# Substitutions in a minibinder against an Actinomadura ricin B lectin domain-containing protein

The target is a ricin B lectin domain-containing protein from Actinomadura.

Target sequence: MDRRPATPSAVSAALAAAGPAPGHYRIRNWNSDKYLAIGNSSTANGAAAIQWEYTGSNGQLWYLNADRKIVNVASGKCLAIGSGNPDNGIPVVQWEELDSDSQRWVIDPSTGLIQNVRTGKYMAVGGSSTDNGAPVIQWEATGSDGQRWY

Starting minibinder: MEELIKELKEKLKQALETARKLKKQDPSINFFKIAGAHFFQGVIVAREENPEITEEMIKEALKRVLGEEDAEEFLEKNLEGDETIEEYLKKMP

Predicted structure:
């Protein structure tokens, strides 16, 4: 079975997925088909990015601002790697916008990879988990579908 | 007080399980450092809901789950030098 999306690119397709407003996107994990979300519908700094089945909520909606930040529609906060920590397994969290490369991401539509500018690591769901609530973490490139988003 | 410590213990247990799964994927990661990253992220969120949570309660949850020696190692792997938990939490990210 061909697991590649039929759209022009996995990341572009995920960012263009049907949403309530132009420029707002749901972002899906290629392995699980679950959506990037903020845990517990929180607006708090530090709240975890997780994967979760479709809910229709703004907590699963994102936009990309002019400064390469991935912004949660519900909270207005940016995805970040705390303290710029370079290790595999560090959680992706939301945090108020800062002028920091730890909140900047390079989105590669051809591969579905989303890379943190500060750490060089990739947004991933560890162990190819398909569970609701599994945390989104950073990890070195492995080639797994758990690191691909659409 | 005991309800808040219970909540912190549950967050710590979840963080430890997450770290265990990730270490199976990559044995080179430091177990306490990764568990700490997940635990303290949860503590930040918990304190916004319950401002009464103190550094003492956080340390007590660590000691009750890990035992005193491992709680000290947990903190050593996450805190730099003389850094307090409060200072650590302020620098995230």
């Amino acid at each position: 079975m061909d697991r590649r999306p039929a759209t022009p690119s996995a990341v572009s397709a995920a960012l263009a997925a049907a949403g309530p407003a132009p420029g707002h996107y749901r972002i899906r994990n290629w392995n699980s088909d679950k959506y990037l979300a903020i845990g517990n519908s929180s607006t708090a700094n530090g709240a975890a990015a997780i994967q979760w089945e479709y809910t229709g909520s703004n907590g699963q909606l994102w936009y990309l601002n002019a400064d390469r930040k991935i912004v949660n529609v519900a909270s207005g906060k940016c995805l970040a790697i705390g303290s710029g920590n370079p290790d595999n397994g560090i959680p992706v969290v939301q945090w108020e916008e800062l002028d920091s490369d730890s909140q900047r991401w390079v989105i590669d539509p051809s591969t579905g990879l989303i890379q943190n500018v500060r750490t060089g690591k990739y947004m991933a769901v560890g162990g190819s988990s398909t569970d609701n609530g599994a945390p989104v973490i950073q990890w070195e490139a492995t080639g797994s579908d758990g690191q691909r988003w659409y | 007080m005991e309800e808040l410590i219970k909540e912190l213990k549950e967050k710590l247990k979840q963080a430890l399980e997450t770290a265990r799964k990730l270490k199976k994927q990559d044995p080179s990661i430091n177990f306490f450092k990764i568990a700490g990253a997940h635990f303290f992220q949860g503590v930040i969120v918990a304190r916004e809901e319950n401002p009464e949570i103190t550094e003492e309660m956080i340390k007590e949850a660590l000691k009750r789950v890990l035992g005193e020696e491992d709680a000290e190692e947990f903190l050593e792997k996450n805190l730099e030098g003389d850094e307090t938990i409060e200072e650590y939490l302020k620098k995230m990210p």

All structures, and all judgments of whether binding rises, falls or holds, are computed rather than measured.

Trial 1. Binder histidine 38 changes to threonine and glutamine 41 to tryptophan, both in helix 2. His38 hydrogen-bonds to the backbone of target Gly89 and rests on Pro91 and Pro135; Gln41 hydrogen-bonds to the backbone of target Gly46 and contacts Ala48 and Val93. In the prediction, the pair appears to compromise binding severely. The variant cannot be placed reliably. Threonine may be too short to replace histidine, but this trial does not separate the substitutions.

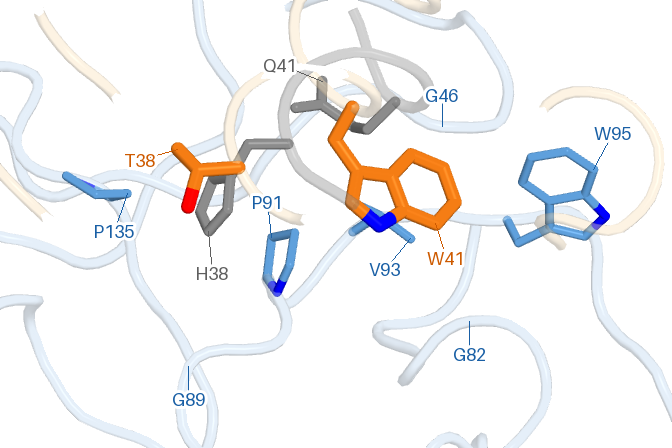
Histidine 38 to threonine and glutamine 41 to tryptophan near target Gly46, Gly89, Pro91 and Trp95, with old side chains gray, new ones orange and target residues blue. In every panel, a dashed line is a polar contact in that particular model; the text counts only contacts that most of the models share.

Trial 2. Binder alanine 37 and histidine 38, which both touch target Pro91, each change to valine. Of the incumbent (the best design so far) and this variant, the better predicted binder is the incumbent, by a wide margin. No dependable pose emerges. Valine cannot make histidine's side-chain hydrogen bond, and adjacent β-branched residues may also strain the helix.

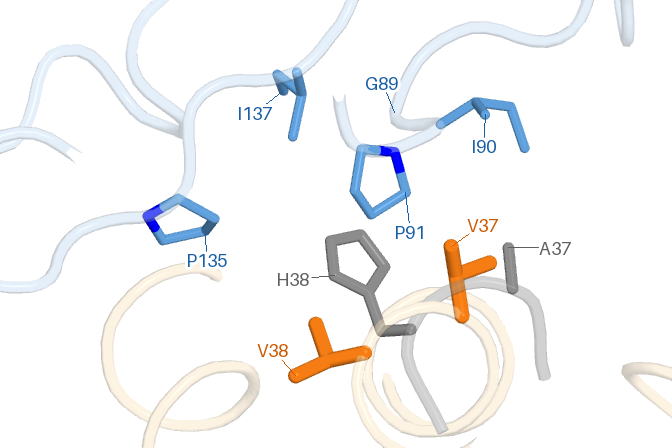
Alanine 37 and histidine 38 to valine, near target Gly89, Pro91 and Pro135.

Trial 3. Binder aspartate 26 changes to tyrosine and proline 93 to asparagine. Asp26, in a loop, hydrogen-bonds to target Asn88, touches Trp139 and lies near the like-charged Glu140; the C-terminal Pro93 rests on target Gly82 and Trp95. Relative to the incumbent, the variant is predicted to bind worse. Its placement is uncertain, so the cause is unresolved, but any relief of charge repulsion seems insufficient.

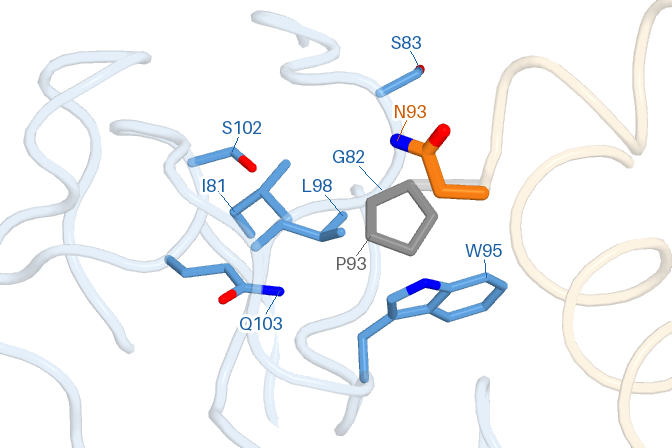
Proline 93 to asparagine, near target Gly82, Ser83 and Trp95.

Trial 4. Binder isoleucine 34, which lies in helix 2 against target Gly89 and Ile90, changes to valine. With this substitution, the model shows steady binding. Val34 only grazes target Asn88 and Gly89, suggesting that close packing on Ile90 contributes little. The incumbent is retained.

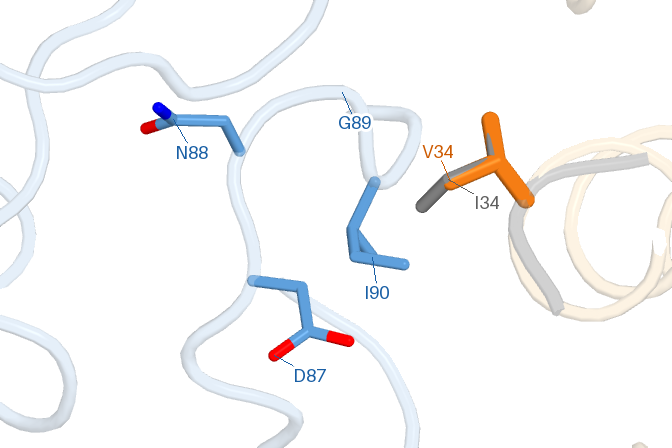
Isoleucine 34 to valine, beside target Asn88, Gly89 and Ile90.

Trial 5. Binder alanine 37, against target Pro91, changes to methionine, and lysine 91, whose backbone in helix 5 hydrogen-bonds to target Ser83, changes to asparagine. Given these substitutions, the variant is expected to fall short of the incumbent. Its contacts cannot be assigned with confidence. Methionine may crowd a space suited to alanine, or asparagine, a weak helix former, may unsettle helix 5.

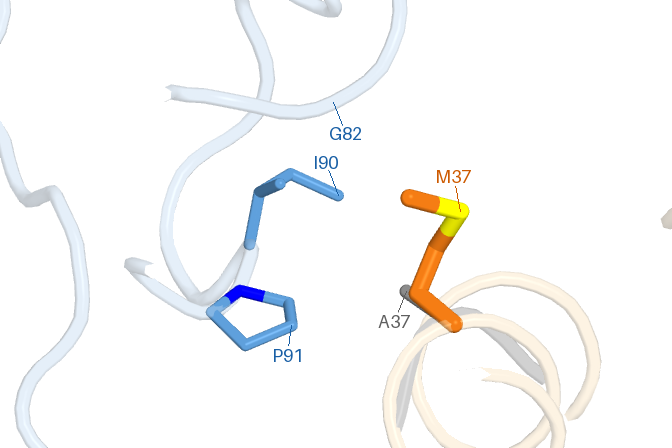
Alanine 37 to methionine, near target Gly82, Ile90 and Pro91.

Trial 6. Binder isoleucine 34, on target Gly89 and Ile90, changes to histidine, and lysine 91, beside target Ser83, to glutamate. As modelled, the pair appears to weaken binding greatly. No trustworthy arrangement is found. Either a polar ring at an aliphatic contact or the charge reversal could be responsible.

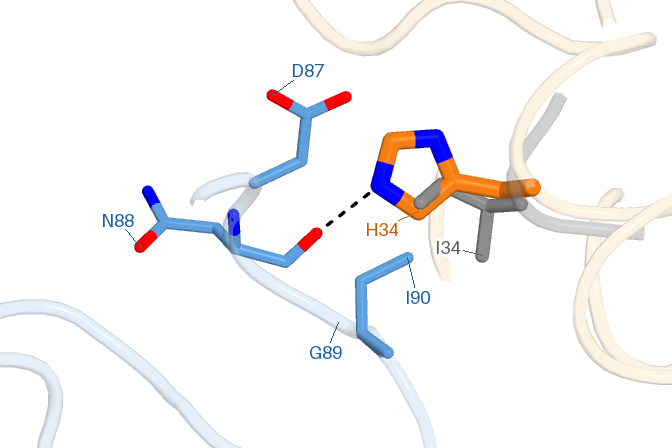
Isoleucine 34 to histidine, beside target Asp87, Gly89 and Ile90.

Trial 7. Binder proline 93, on target Gly82 and Trp95, changes to leucine. Between incumbent and variant, neither is predicted to bind clearly better. Leu93 meets target Trp95 and Leu98, and binder Glu48 gains a hydrogen bond to the backbone of target Asn45. However, binder Asp26 and Lys91 lose their bonds to target Asn88 and Ser83. Gains and losses may cancel, and the incumbent stands.

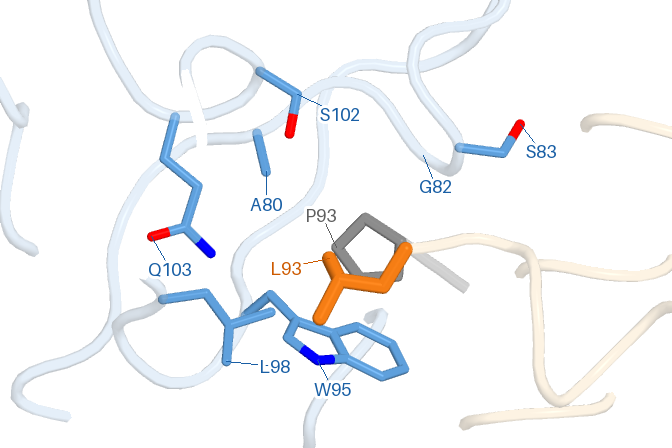
Proline 93 to leucine, near target Gly82, Trp95 and Leu98.

Trial 8. In binder helix 1, leucine 22 changes to glutamine and glutamine 25 to histidine. Leu22 lies on the target strand residues Ile137 and Trp139; Gln25 touches that same tryptophan and hydrogen-bonds to the backbone of target Gly127. Compared with the incumbent, the variant is predicted to bind worse. Its pose is unreliable. A polar amide plausibly suits this hydrophobic patch less well than leucine does, although neither substitution is isolated here.

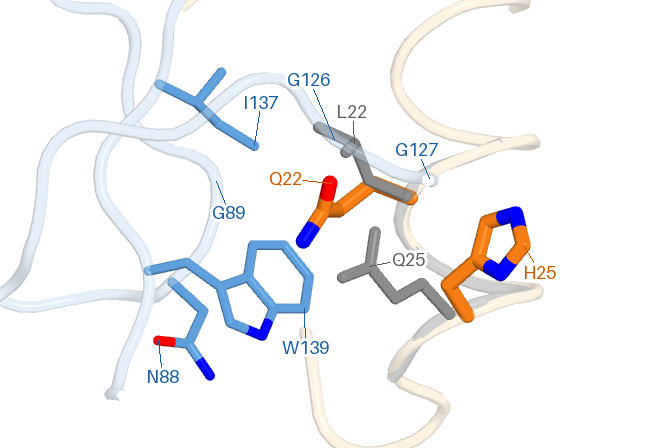
Leucine 22 to glutamine and glutamine 25 to histidine, laid onto the earlier design's pose near target Gly127, Ile137 and Trp139.

Trial 9. Binder leucine 22, on target Ile137 and Trp139, and proline 93, on target Gly82 and Trp95, both change to tyrosine. Introducing them leaves computed binding about level. Both rings keep the old contacts, with Tyr22 adding target Gly89 and Tyr93 adding target Ile81 and Val93, while binder Gln41 loses touch with Val93. Both sites seem to have room for an aromatic ring, but the pair is not carried forward.

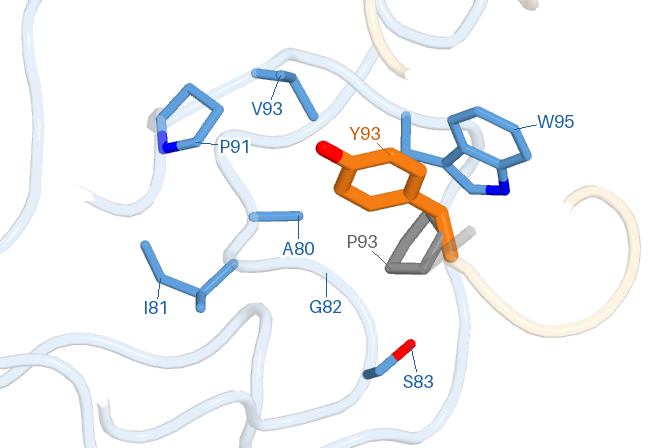
Proline 93 to tyrosine, near target Ile81, Gly82, Val93 and Trp95.

Trial 10. Binder isoleucine 44, which sits in helix 2 against target Trp95, changes to tryptophan, and lysine 91, beside target Ser83, to tyrosine. The resulting variant is expected to bind less well than the incumbent. The model settles on no clear pose. An indole may be too bulky against Trp95, but every variant replacing Lys91 has also fared poorly, leaving the cause open.

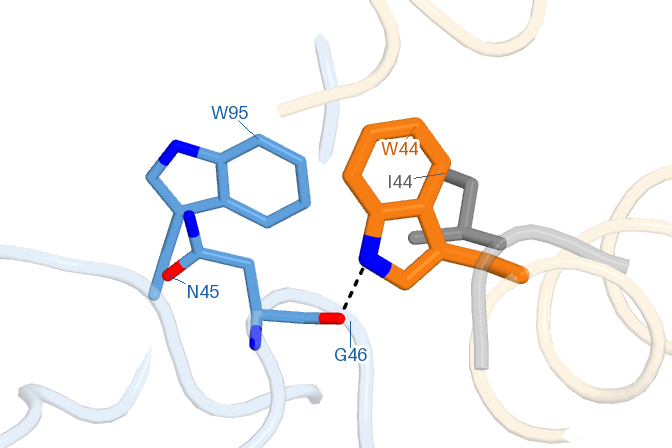
Isoleucine 44 to tryptophan, near target Asn45, Gly46 and Trp95.

Trial 11. Binder glutamine 25, which contacts target Gly127 and Trp139, changes to histidine on its own. By computation, the substitution appears neutral. His25 touches Gly127 without the hydrogen bond. Binder Leu22 trades target Trp139 for Gly126, Asp26 loses its bond to target Asn88, and Gln41 leaves target Val93. This tolerance points to Gln22, alone or combined with His25, as the liability in trial 8. The incumbent remains.

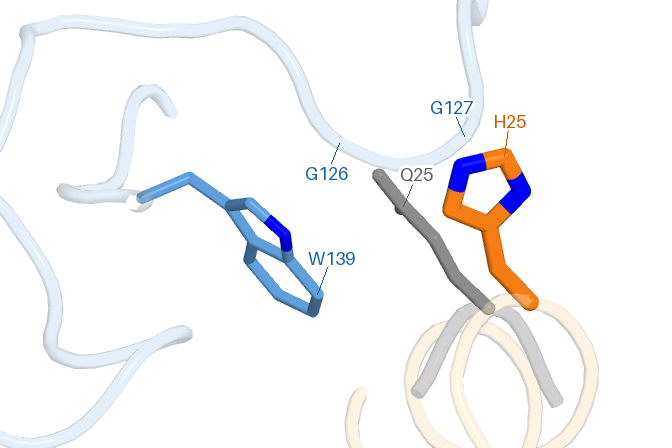
Glutamine 25 to histidine, beside target Gly126, Gly127 and Trp139.

Trial 12. Binder histidine 38, bonded to the backbone of target Gly89 and resting on Pro91 and Pro135, changes to phenylalanine. Of the two designs, the better predicted binder is the incumbent. The variant's position on the target is uncertain. Phenylalanine keeps a flat ring but lacks the ring nitrogens, suggesting that histidine's hydrogen bond or smaller size matters.

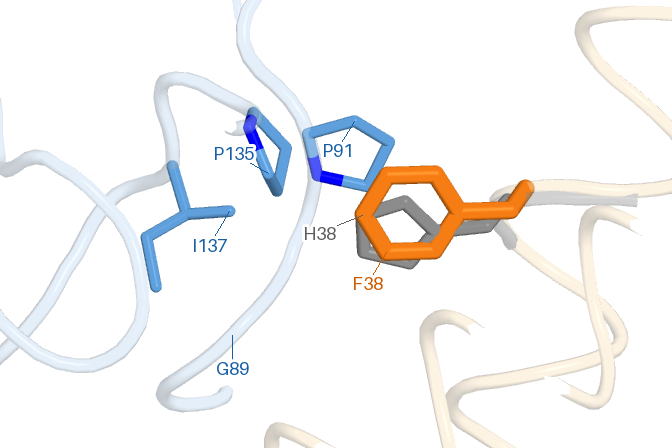
Histidine 38 to phenylalanine, near target Gly89, Pro91 and Pro135.

Trial 13. Binder histidine 38 changes to tyrosine and glutamine 41 to glutamate; the originals hydrogen-bond to the backbones of target Gly89 and Gly46, respectively. Relative to the incumbent, the variant's computed binding is far weaker. No credible complex is obtained. Tyrosine's hydroxyl may overshoot histidine's partner, and glutamate may bring a charge into a largely nonpolar site; their separate effects are unknown.

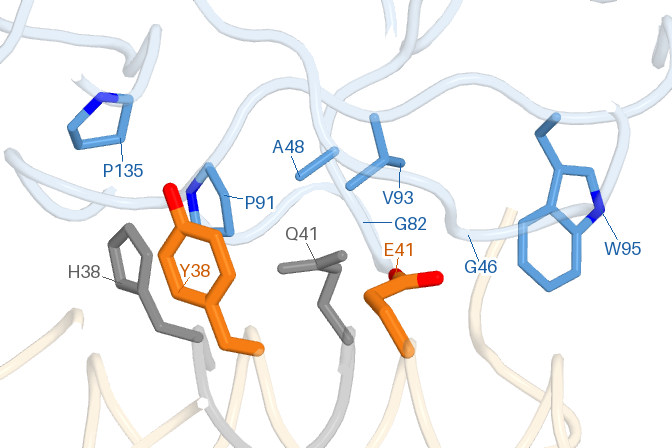
Histidine 38 to tyrosine and glutamine 41 to glutamate, near target Gly46, Pro91, Val93 and Pro135.

Trial 14. Binder glutamate 48, which touches target Ala44 from helix 2, changes to aspartate, and proline 93, on target Gly82 and Trp95, to glutamine. With both introduced, the prediction is tighter binding. Asp48 still touches Ala44, and Gln93 keeps only Trp95. These contacts do not explain the gain, and neither substitution can be credited alone. The variant becomes the incumbent.

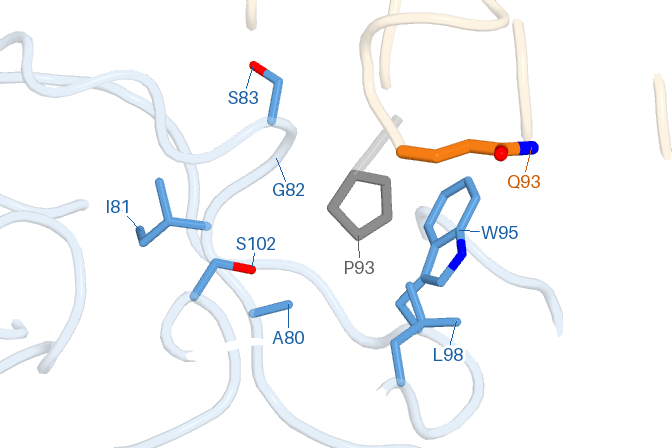
Proline 93 to glutamine, near target Gly82, Ser83 and Trp95.

Trial 15. Binder glutamine 41 changes to tryptophan and valine 45 to alanine. Gln41 bonds to the backbone of target Gly46 and contacts Ala48 and Val93; Val45, a helical turn away, touches target Gly46 and Ala47. Given this pair, the variant is expected to surpass the incumbent by a large margin. Trp41 forgoes the hydrogen bond but spreads across target Gly46, Gly82, Pro91, Val93 and Trp95, while Ala45 keeps valine's contacts. In the binder, Thr18 reaches target Pro135, Ile29 reaches Trp139, and Lys21 forms a salt bridge with Asp131, although Lys33 loses its bridge to target Asp87. The indole plausibly fills a nonpolar hollow, with alanine perhaps making room or steadying the helix. Trp41 also featured in trial 1, so that loss may reflect the removal of His38 or the presence of Val45. Both substitutions are carried forward.

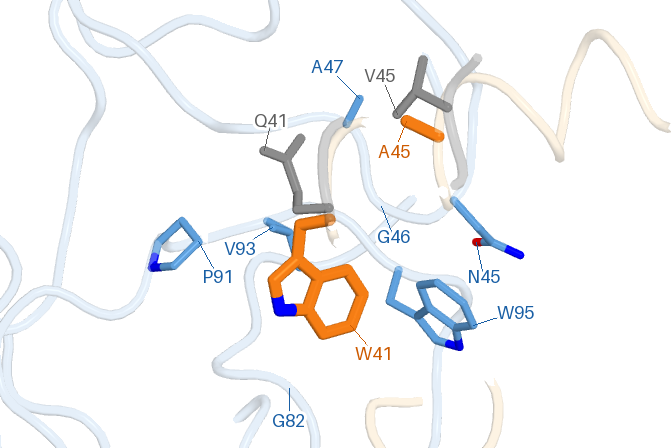
Glutamine 41 to tryptophan and valine 45 to alanine, near target Gly46, Ala47, Pro91, Val93 and Trp95.

Trial 16. Binder glutamine 93, resting on target Trp95, changes to isoleucine. In the prediction, this appears to boost binding. Ile93 touches the same tryptophan, and an aliphatic side chain may suit the ring better than an amide. Leucine was neutral against proline in the starting design, so hydrophobicity alone does not guarantee a gain. Ile93 joins the incumbent.

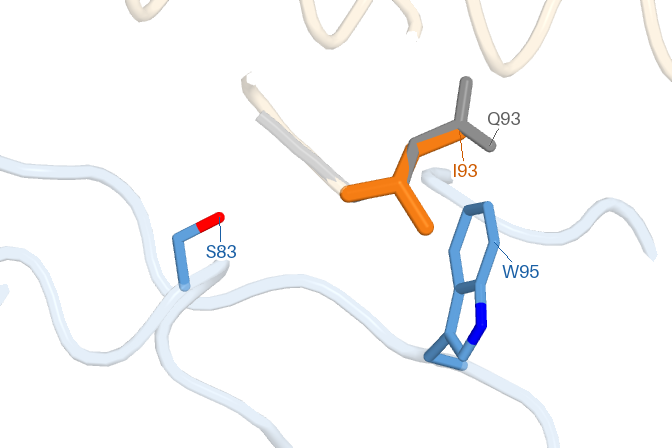
Glutamine 93 to isoleucine, beside target Ser83 and Trp95.

Trial 17. Binder lysine 21, salt-bridged from helix 1 to target Asp131, changes to leucine, and isoleucine 44, on target Trp95, to valine. Neither design emerges as the better predicted binder. Leu21 lies against target Gly126, Gly127 and Pro135, Val44 stays on Trp95, and binder His38 loses contact with Pro135. New packing may offset the lost salt bridge. The incumbent is kept.

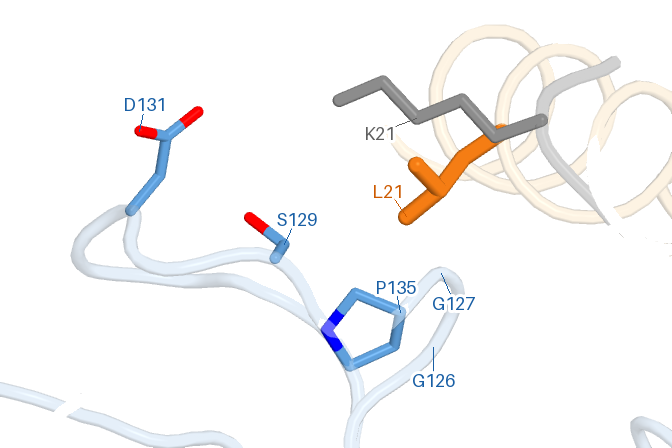
Lysine 21 to leucine, near target Gly126, Gly127, Asp131 and Pro135.

Trial 18. Binder alanine 45, now touching target Gly46, changes to proline. Against the incumbent, the variant is predicted to bind far worse. Pro45 still meets Gly46, and binder Lys33 regains its salt bridge to target Asp87. However, binder Ile34 leaves target Gly89, and Asp48 loses both its contact with target Ala44 and its hydrogen bond to the Asn45 backbone. Proline lacks a backbone amide hydrogen and likely distorts helix 2, displacing residues on either side.

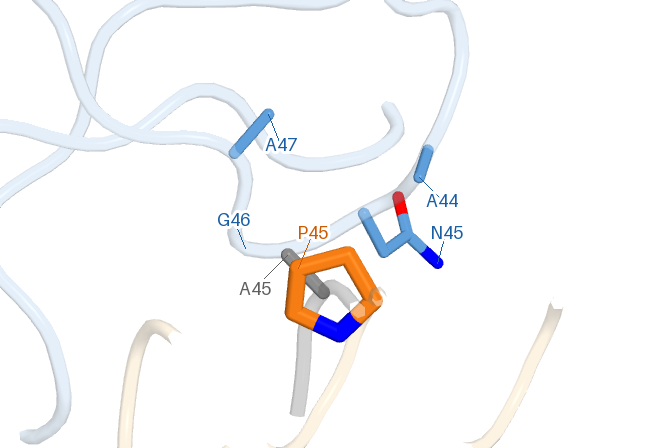
Alanine 45 to proline, beside target Ala44, Asn45, Gly46 and Ala47.

The best design overall is the variant from trial 16, carrying Trp41, Ala45, Asp48 and Ile93. It is predicted to bind far better than the starting design, with a confidently modelled interface.

Final minibinder: MEELIKELKEKLKQALETARKLKKQDPSINFFKIAGAHFFWGVIAARDENPEITEEMIKEALKRVLGEEDAEEFLEKNLEGDETIEEYLKKMI

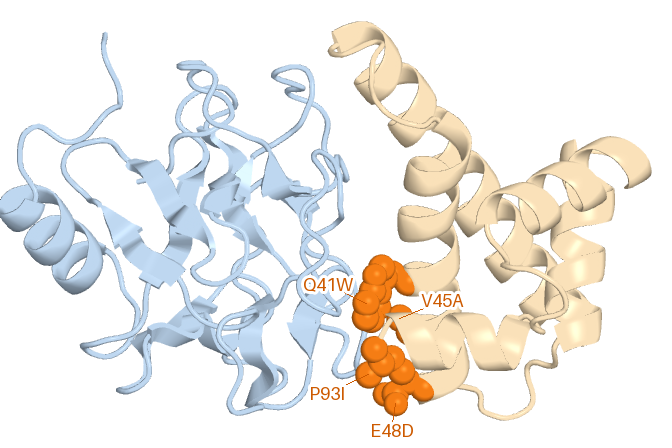
The final complex, with the target pale blue, the binder pale orange and side chains that differ from the start as orange spheres.

The predictions favor an interface built on an intact binder helix 2. They retain His38 against target Gly89, Pro91 and Pro135, and prefer a large aromatic at binder position 41, spanning target Pro91, Val93 and Trp95, paired with a small alanine at 45. Aliphatic side chains at binder positions 44 and 93 cover target Trp95, while leucine or an aromatic at 22 covers target Ile137 and Trp139. In the final model, binder Asp48 and Glu49 add hydrogen bonds to target Asn45 and Ser42. Binder positions 21, 25 and 34 allow some variation. The predictions most clearly disfavor replacing His38 or placing proline at 45. On the weaker evidence of paired substitutions, they also argue against a polar residue at binder position 22, histidine at 34, added bulk at 37 or 44, and replacing Lys91.